A methionine on a loop of small ribosomal subunit protein uS8 marks the site considered here. Two glycines follow it, leaving backbone open to hydrogen bonding, and the nearby strands mix charged and nonpolar side chains. The binder is an antibody Fv, with its heavy chain (HC) and light chain (LC) each numbered sequentially.

Target sequence: MSMQDPIADMLTRIRNGQAANKVAINMPSSKLKVAIANVLAAEGYIESVKVLEGAKPELEITLKYFQGKPVVESIQRVSRPGLRIYKRKDELPKVMGGLGVAVISTSKGVMTDRAARQAGLGGEIICYVA

Starting design: VH: QVQLVQSGAEVKKPGASVKVSCKAFGYTFTKYLIHWVRQAPGQGLEWVGWINPKSGNTRYAQKFQGRVTMTRDTSISTAYMELSRLRSDDTAVYYCARVYPSLGFGIASWGQGTMVTVSS VL: DIQMTQSPSSVSASVGDRVTIACQASQYINEFLNWYQQRPGKAPQLLIYAASNLLSGVPSRFSGSGSGTDFTLTINSLQPEDFATYYCQQSLDDIFTFGGGTKLEIK

Predicted complex (target, then binder):
Amino acid sequence: MSMQDPIADMLTRIRNGQAANKVAINMPSSKLKVAIANVLAAEGYIESVKVLEGAKPELEITLKYFQGKPVVESIQRVSRPGLRIYKRKDELPKVMGGLGVAVISTSKGVMTDRAARQAGLGGEIICYVA
Amino acid sequence: QVQLVQSGAEVKKPGASVKVSCKAFGYTFTKYLIHWVRQAPGQGLEWVGWINPKSGNTRYAQKFQGRVTMTRDTSISTAYMELSRLRSDDTAVYYCARVYPSLGFGIASWGQGTMVTVSS
Amino acid sequence: DIQMTQSPSSVSASVGDRVTIACQASQYINEFLNWYQQRPGKAPQLLIYAASNLLSGVPSRFSGSGSGTDFTLTINSLQPEDFATYYCQQSLDDIFTFGGGTKLEIK
């Protein structure tokens, strides 16, 4: 899982961190991870994103809770190495009819399904968040 | 803890309409979709559609497009499904159901079902 | 729409037998596949979610496997309460589709 799919590893660390009631989690940084984390923060699923620069840059995610429960109820990898899922702009999925978010990698960057639809862009379906 | 309570059985003639209610308990009604699934006697499960209780937006299976209307009243945490121009093959048990994102978006809460019988 | 093909449509088995039920999706759905058990006169009950995860309280004799398009529900050492109808259902799309069902009958 994690050695072939760094994004699946990221999502697993978020799930595990929330299950352990951690304030923050850390992982090796990458541009794609940072882009995903920025979308999650903008949508209110995580509290904040920080990149700790250095010889081995680290991504720090501050997790978000409401009334003692994780704000992220589900975060699941959709596309994966060897089984990539691409959708055209008119085929982009909705998560629970818009109550959740699909994170899309487009030619213009990583964004929500709503933002991609609004921009007229398709792309790779990275994950679902609810 | 989560509970979905549906209205009682209905007997209708062809051409009539039926409206089934589904009252939600034990959770924030506007946080999750309400799905409607039906099952004709001796047959499999057939998805009818969903309603987003927060926005009121709906999605219907193509087979029911034009005949089904799903609504809700958030003040009483109740969803409704109305099926018009009934035919004998609409005879089925109609379930409302709530998805659980943490359970693979599976349906772990079902209403008790409402039998709708269409006979002349 | 994502079509779900379930086989067999019925199976006769005895208590203690091992039974395998197959489900195939018309396109890749990763692990977004759920299994339900329905006893006569009852609403369906979620049994397995995300292809392989048992819902709390489900006996360990049930197992699910698969990813992509091909999925399997296995019941090891059938018990009398296991005679029911089983459905698979995809959840990759919020337009749900169910398999046609597999009726498991006592021999």

All structures and binding changes described here are computed predictions, not laboratory measurements. Each mutant is compared with the parent, meaning the best design so far.

## Mutant 1: LC D94Y

LC D94, in CDR-L3, hydrogen bonds to the backbone of target G97. Swapping it for tyrosine is predicted to be very harmful, so the starting design remains the parent. The ring lies against target K94, V95 and M96, but the hydrogen bond is gone. The added packing seems a poor substitute for a small polar group.

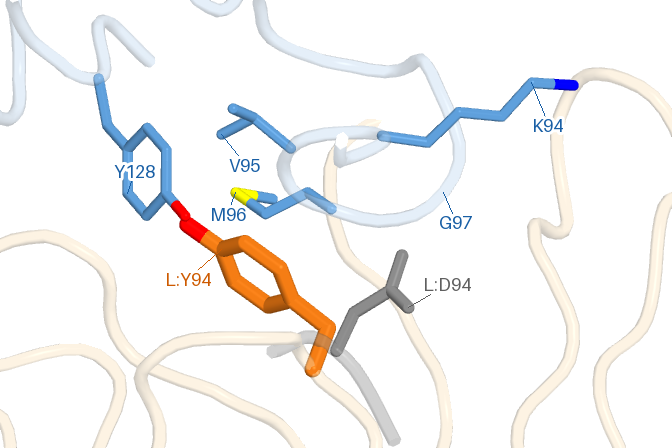
LC D94Y, with the old side chain in gray, the new one in orange, and target K94, V95, M96, G97 and Y128 in blue. Dashes in these pictures mark polar contacts in a single prediction; some don't hold up in repeat predictions, and the text doesn't count them.

## Mutant 2: LC D94L

Leucine now replaces the same backbone-bonding aspartate. This mutant is also expected to be a much weaker binder and is dropped. LC L94 touches target V95 and Y128 without bonding to the loop. With both an aromatic and an aliphatic replacement faring badly, the position probably needs aspartate's polarity or charge.

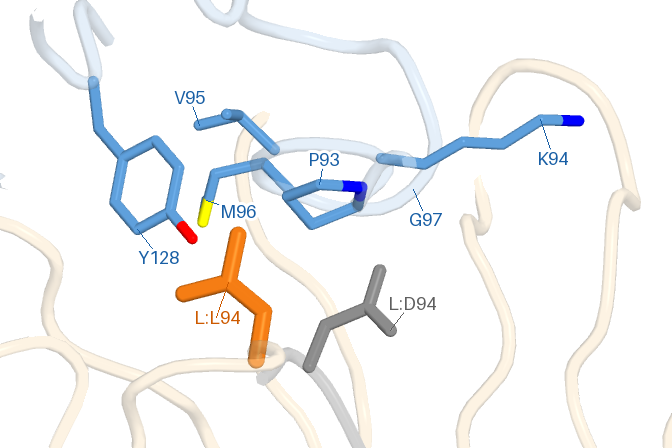
LC D94L beside target residues P93 through G97 and Y128.

## Mutant 3: LC F96Y

LC F96, also in CDR-L3, has no consistent contact with the target. Adding a hydroxyl to its ring is predicted to be helpful, and this mutant becomes the parent. The tyrosine makes no consistent contact either, so the interface contacts do not explain the gain.

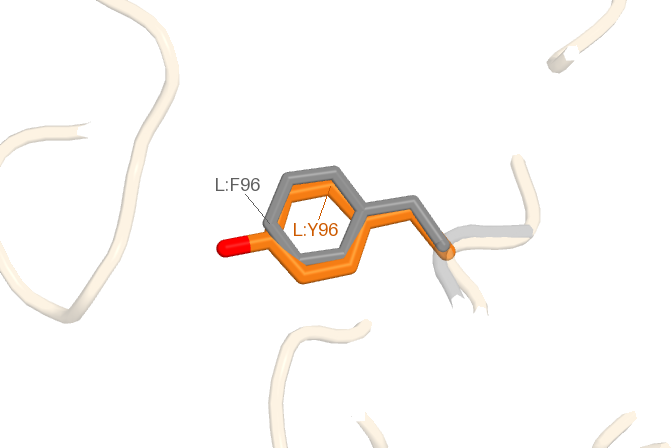
LC F96Y, with no target residue close enough to be drawn.

## Mutant 4: HC S102K + F105Q

In CDR-H3, HC S102 grazes target E73 and S74, while HC F105 rests on target V95, M96 and A130. The double swap is expected to give a much weaker binder and is discarded. Neither new side chain can be placed with confidence. Taking an aromatic ring off a nonpolar patch is a plausible cost, though the lysine may share the blame.

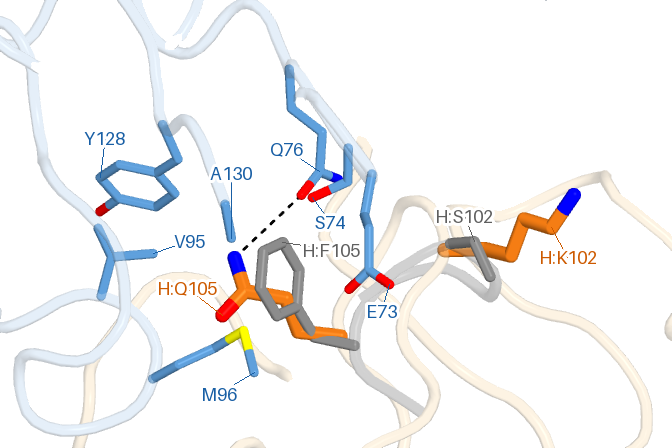
HC S102K + F105Q near target E73, S74, V95, M96 and A130.

## Mutant 5: LC Y28W

In the parent, LC Y28 of CDR-L1 hydrogen bonds to target R80 and leans on L83 and I85. Tryptophan here is predicted to be harmful, so tyrosine stays. The larger ring touches all three target residues but loses the hydrogen bond, suggesting that the hydroxyl or the smaller ring suits this spot better.

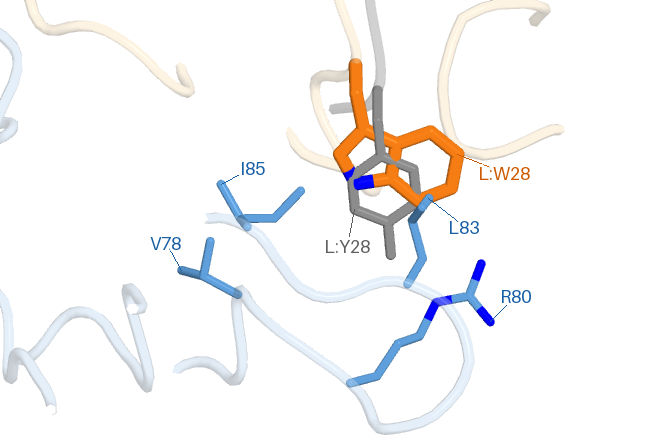
LC Y28W among target V78, R80, L83 and I85.

## Mutant 6: HC Y32N + L33A

Two CDR-H1 side chains shrink together: HC Y32, which touches and hydrogen bonds to target E73, and HC L33, which contacts target M96. The result is expected to be a stronger binder and becomes the parent.

Both new residues sit against target M96. Elsewhere, HC W50 gains contact with target K94, HC N52 settles against target G97, and HC F105 trades target A130 for Y128, while LC Y28 lets go of target R80 and I85. Less bulk may let the target loop seat differently, but neither swap can be credited alone.

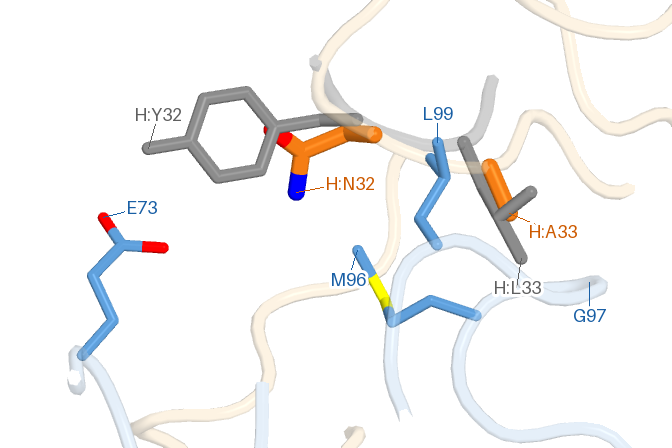
HC Y32N + L33A with target E73, M96, G97 and L99.

## Mutant 7: HC N32Y + S55E

HC N32, now touching target M96, returns to tyrosine, and HC S55, a CDR-H2 residue with no regular target contact, becomes glutamate. The pair is predicted to be helpful, and both swaps are carried forward.

HC Y32 recovers its hydrogen bond to target E73 and also touches M96. HC E55 finds no regular partner, but nearby HC N57 gains a hydrogen bond to the backbone of target G97. The restored tyrosine offers a likely explanation, although an indirect or electrostatic contribution from the glutamate cannot be excluded.

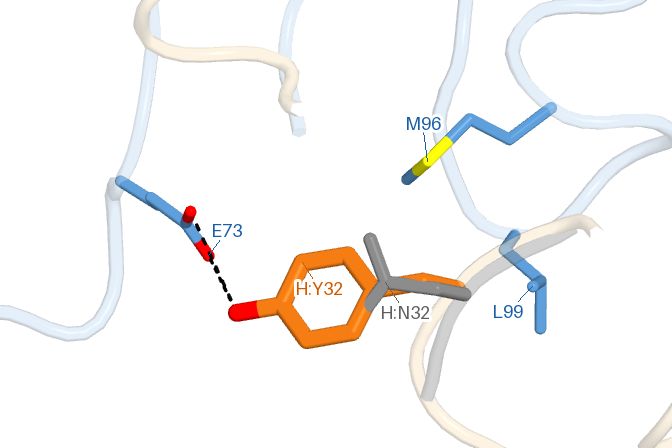
HC N32Y with target E73, M96 and L99.

## Mutant 8: HC N52I + LC Y28V

HC N52, in CDR-H2, hydrogen bonds to the backbone of target G97 and nestles against G97 and L99. LC Y28 contacts target L83. Replacing them with isoleucine and valine is predicted to be very harmful, and the parent is kept.

HC I52 touches target M96, G97 and L99, but its side chain cannot hydrogen bond. LC V28 hardly reaches target L83 and I85. Either loss could account for the decline.

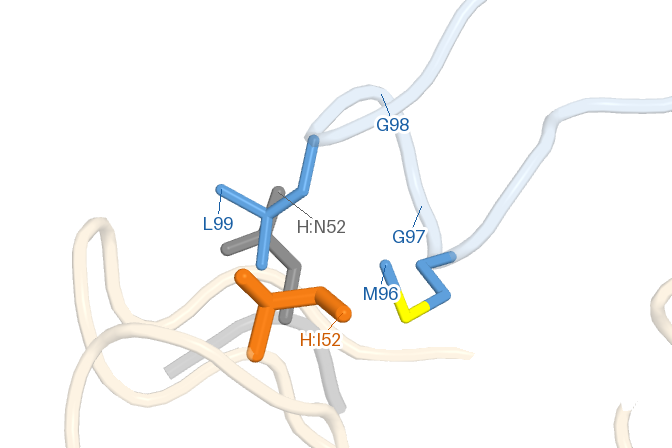
HC N52I against target M96, G97, G98 and L99.

## Mutant 9: HC G104K + LC D93R

HC G104 has no persistent target contact, and LC D93 only brushes target P93. With both made positively charged, the mutant is expected to be a much weaker binder and is set aside. The prediction gives no reliable placement for the new side chains. The charges may be unwelcome at a site rich in lysine and arginine, or CDR-H3 may need the small, flexible glycine.

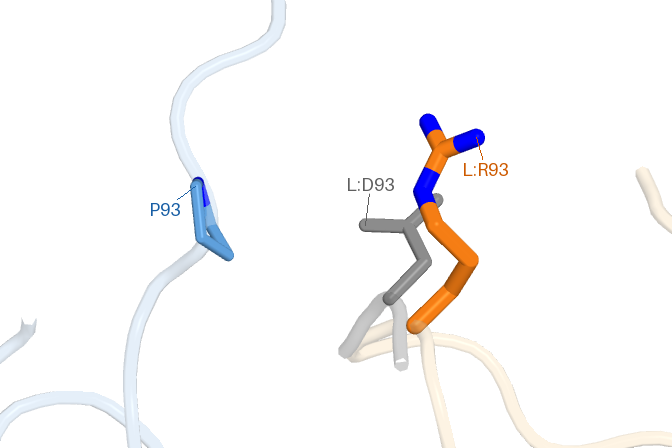
The LC D93R swap of this pair, near target P93.

## Mutant 10: LC D93R

Here arginine replaces LC D93, with its glancing contact to target P93, as the only swap. It is predicted to be harmful and is not kept. The arginine finds no lasting partner, LC Q27 loses its hydrogen bond to target K87, and LC N30 trades its hold on target L83 for a bond to the backbone of R77. The charge reversal may unsettle the light chain's fit. Because the loss is smaller than in mutant 9, HC G104K probably adds harm of its own there.

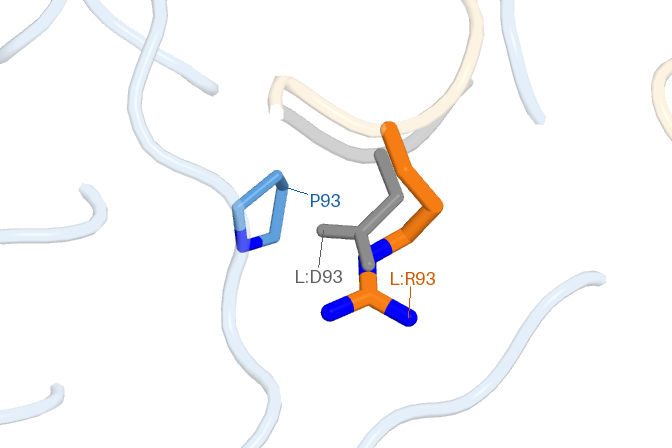
LC D93R near target P93.

## Mutant 11: HC K31M + LC L92F

HC K31 skims target E73, M96 and L99. LC L92 lies against target I85 and hydrogen bonds through its backbone to target Y128. Methionine and phenylalanine at these positions are expected to make a weaker binder, leaving the parent unchanged.

LC F92 keeps both interactions and adds target V78, while HC M31 remains peripheral. HC E55 gains a salt bridge with target R114, but HC W50, HC F105 and LC Q27 lose contacts with target K94, Y128 and K87, respectively. These mixed changes do not single out a cause.

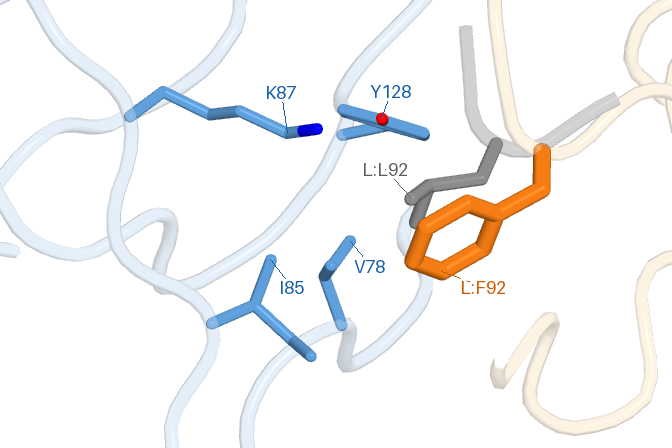
LC L92F with target V78, I85, K87 and Y128.

## Mutant 12: HC K31L + P101I

The lightly engaged HC K31 becomes leucine, and HC P101 becomes isoleucine. This CDR-H3 proline fits against target E73, M96 and A130, and its backbone hydrogen bonds to target S74. The combination is predicted to be very harmful and is dropped.

HC I101 retains the packing, but its backbone bond moves to target Q76, and HC F105 loses target A130. Proline's rigidity may hold the loop in register. HC L31 makes little contact, though losing a positive charge near target E73 could matter both here and in mutant 11.

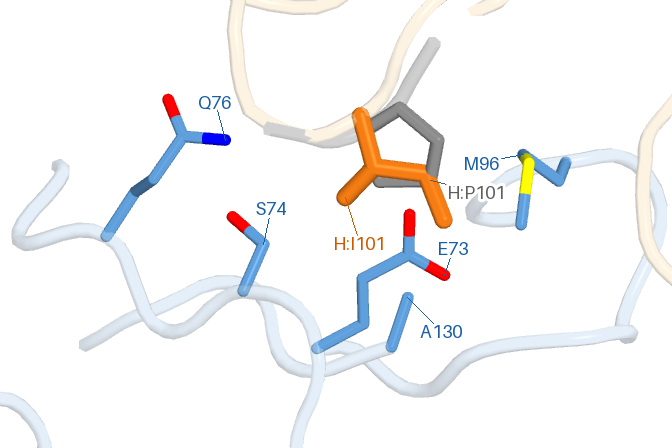
HC P101I with target E73, S74, Q76, M96 and A130.

## Mutant 13: HC N52M

HC N52, with its hydrogen bond to the backbone of target G97, is swapped alone for methionine. A much weaker binder is expected, so asparagine stays. Like isoleucine in mutant 8, methionine touches target M96, G97 and L99 without making that bond. HC A33 also loses target M96, and LC N30 loses target L83. With no second swap involved, the case for a compact polar residue here is clearer.

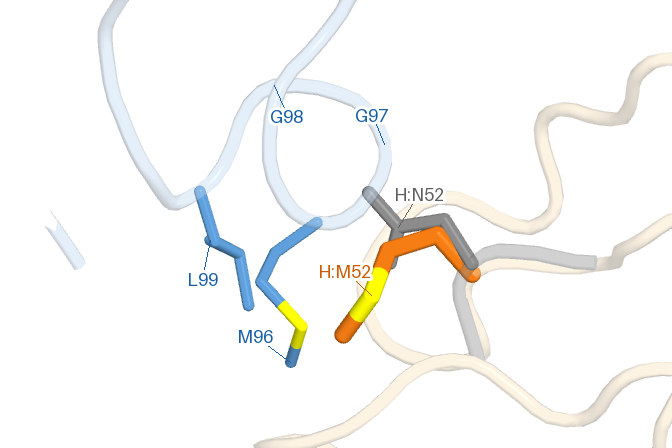
HC N52M against target M96, G97, G98 and L99.

## Mutant 14: HC E55N + LC D93P

Two acidic residues are replaced: HC E55, which has no consistent target contact, and LC D93, which just reaches target P93. The swaps are predicted to be harmful, and neither is retained.

LC P93 meets target V95 and Y128, and HC N55 grazes target G97. However, the hydrogen bonds from HC N57 to target G97 and from HC P101 to target S74 disappear. Those losses, or the removal of negative charge, may outweigh the new packing.

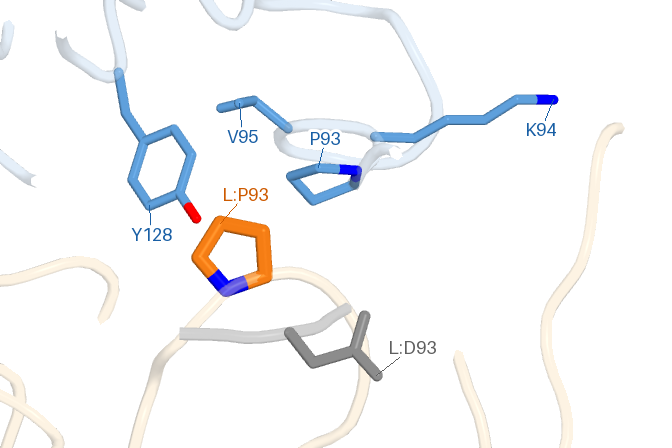
LC D93P beside target P93, K94, V95 and Y128.

## Mutant 15: HC N52L

Leucine resembles asparagine in shape but lacks the amide that HC N52 presents to the backbone of target G97. The swap is predicted to be very harmful, and the parent stands. The leucine's position is too uncertain to read contacts from. Still, every nonpolar replacement tried here comes with a large predicted loss, which points to the amide's hydrogen bond.

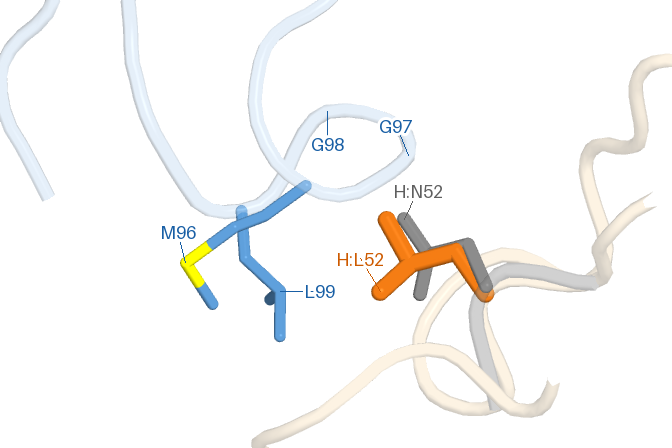
HC N52L with target M96, G97, G98 and L99.

## The overall result

The best design is mutant 7, which differs from the start by HC L33A + HC S55E + LC F96Y. It is expected to be a much stronger binder than the starting design, and its interface is predicted with confidence.

Final design: VH: QVQLVQSGAEVKKPGASVKVSCKAFGYTFTKYAIHWVRQAPGQGLEWVGWINPKEGNTRYAQKFQGRVTMTRDTSISTAYMELSRLRSDDTAVYYCARVYPSLGFGIASWGQGTMVTVSS VL: DIQMTQSPSSVSASVGDRVTIACQASQYINEFLNWYQQRPGKAPQLLIYAASNLLSGVPSRFSGSGSGTDFTLTINSLQPEDFATYYCQQSLDDIYTFGGGTKLEIK

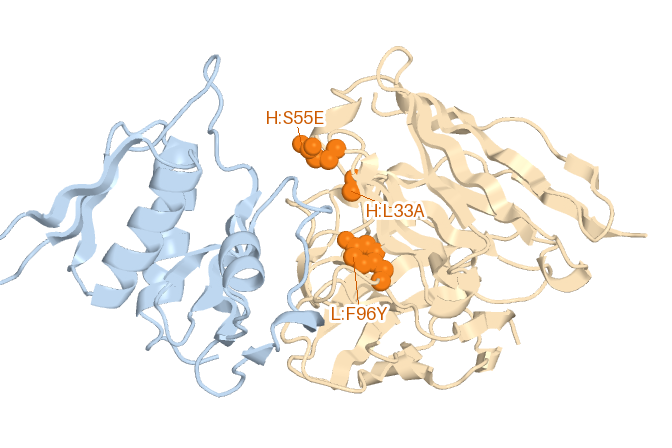
The whole final complex, with the target in pale blue, the binder in pale orange, and the side chains that differ from the start as orange spheres.

The predictions favor a binder that surrounds target M96 with nonpolar surface and meets the neighboring backbone with short polar side chains. HC Y32, A33, V99, P101 and F105 supply the packing, with the tyrosine also bonding to target E73. HC N52 and N57 bond to the backbone of target G97, and LC D94, in the final design, to that of target K94.

Beside this core, the favored light chain sets F32 and L92 against target V78, I85 and Y128, keeps Y28 on target L83, and offers E31 and S67 to target R80. Tyrosine is preferred to phenylalanine at LC 96 despite making no consistent contact. The best design also has acidic residues at LC 93 and HC 55, although the separate contributions of HC E55 and A33 are unresolved.

The clearest things to avoid are hydrophobic replacements for HC N52 or LC D94, followed by arginine at LC 93 and tryptophan at LC 28. Paired swaps also argue for leaving HC P101, G104 and F105 in place. On this target, the predictions favor preserving hydrogen bonds to the loop backbone over trading them for more hydrophobic contact.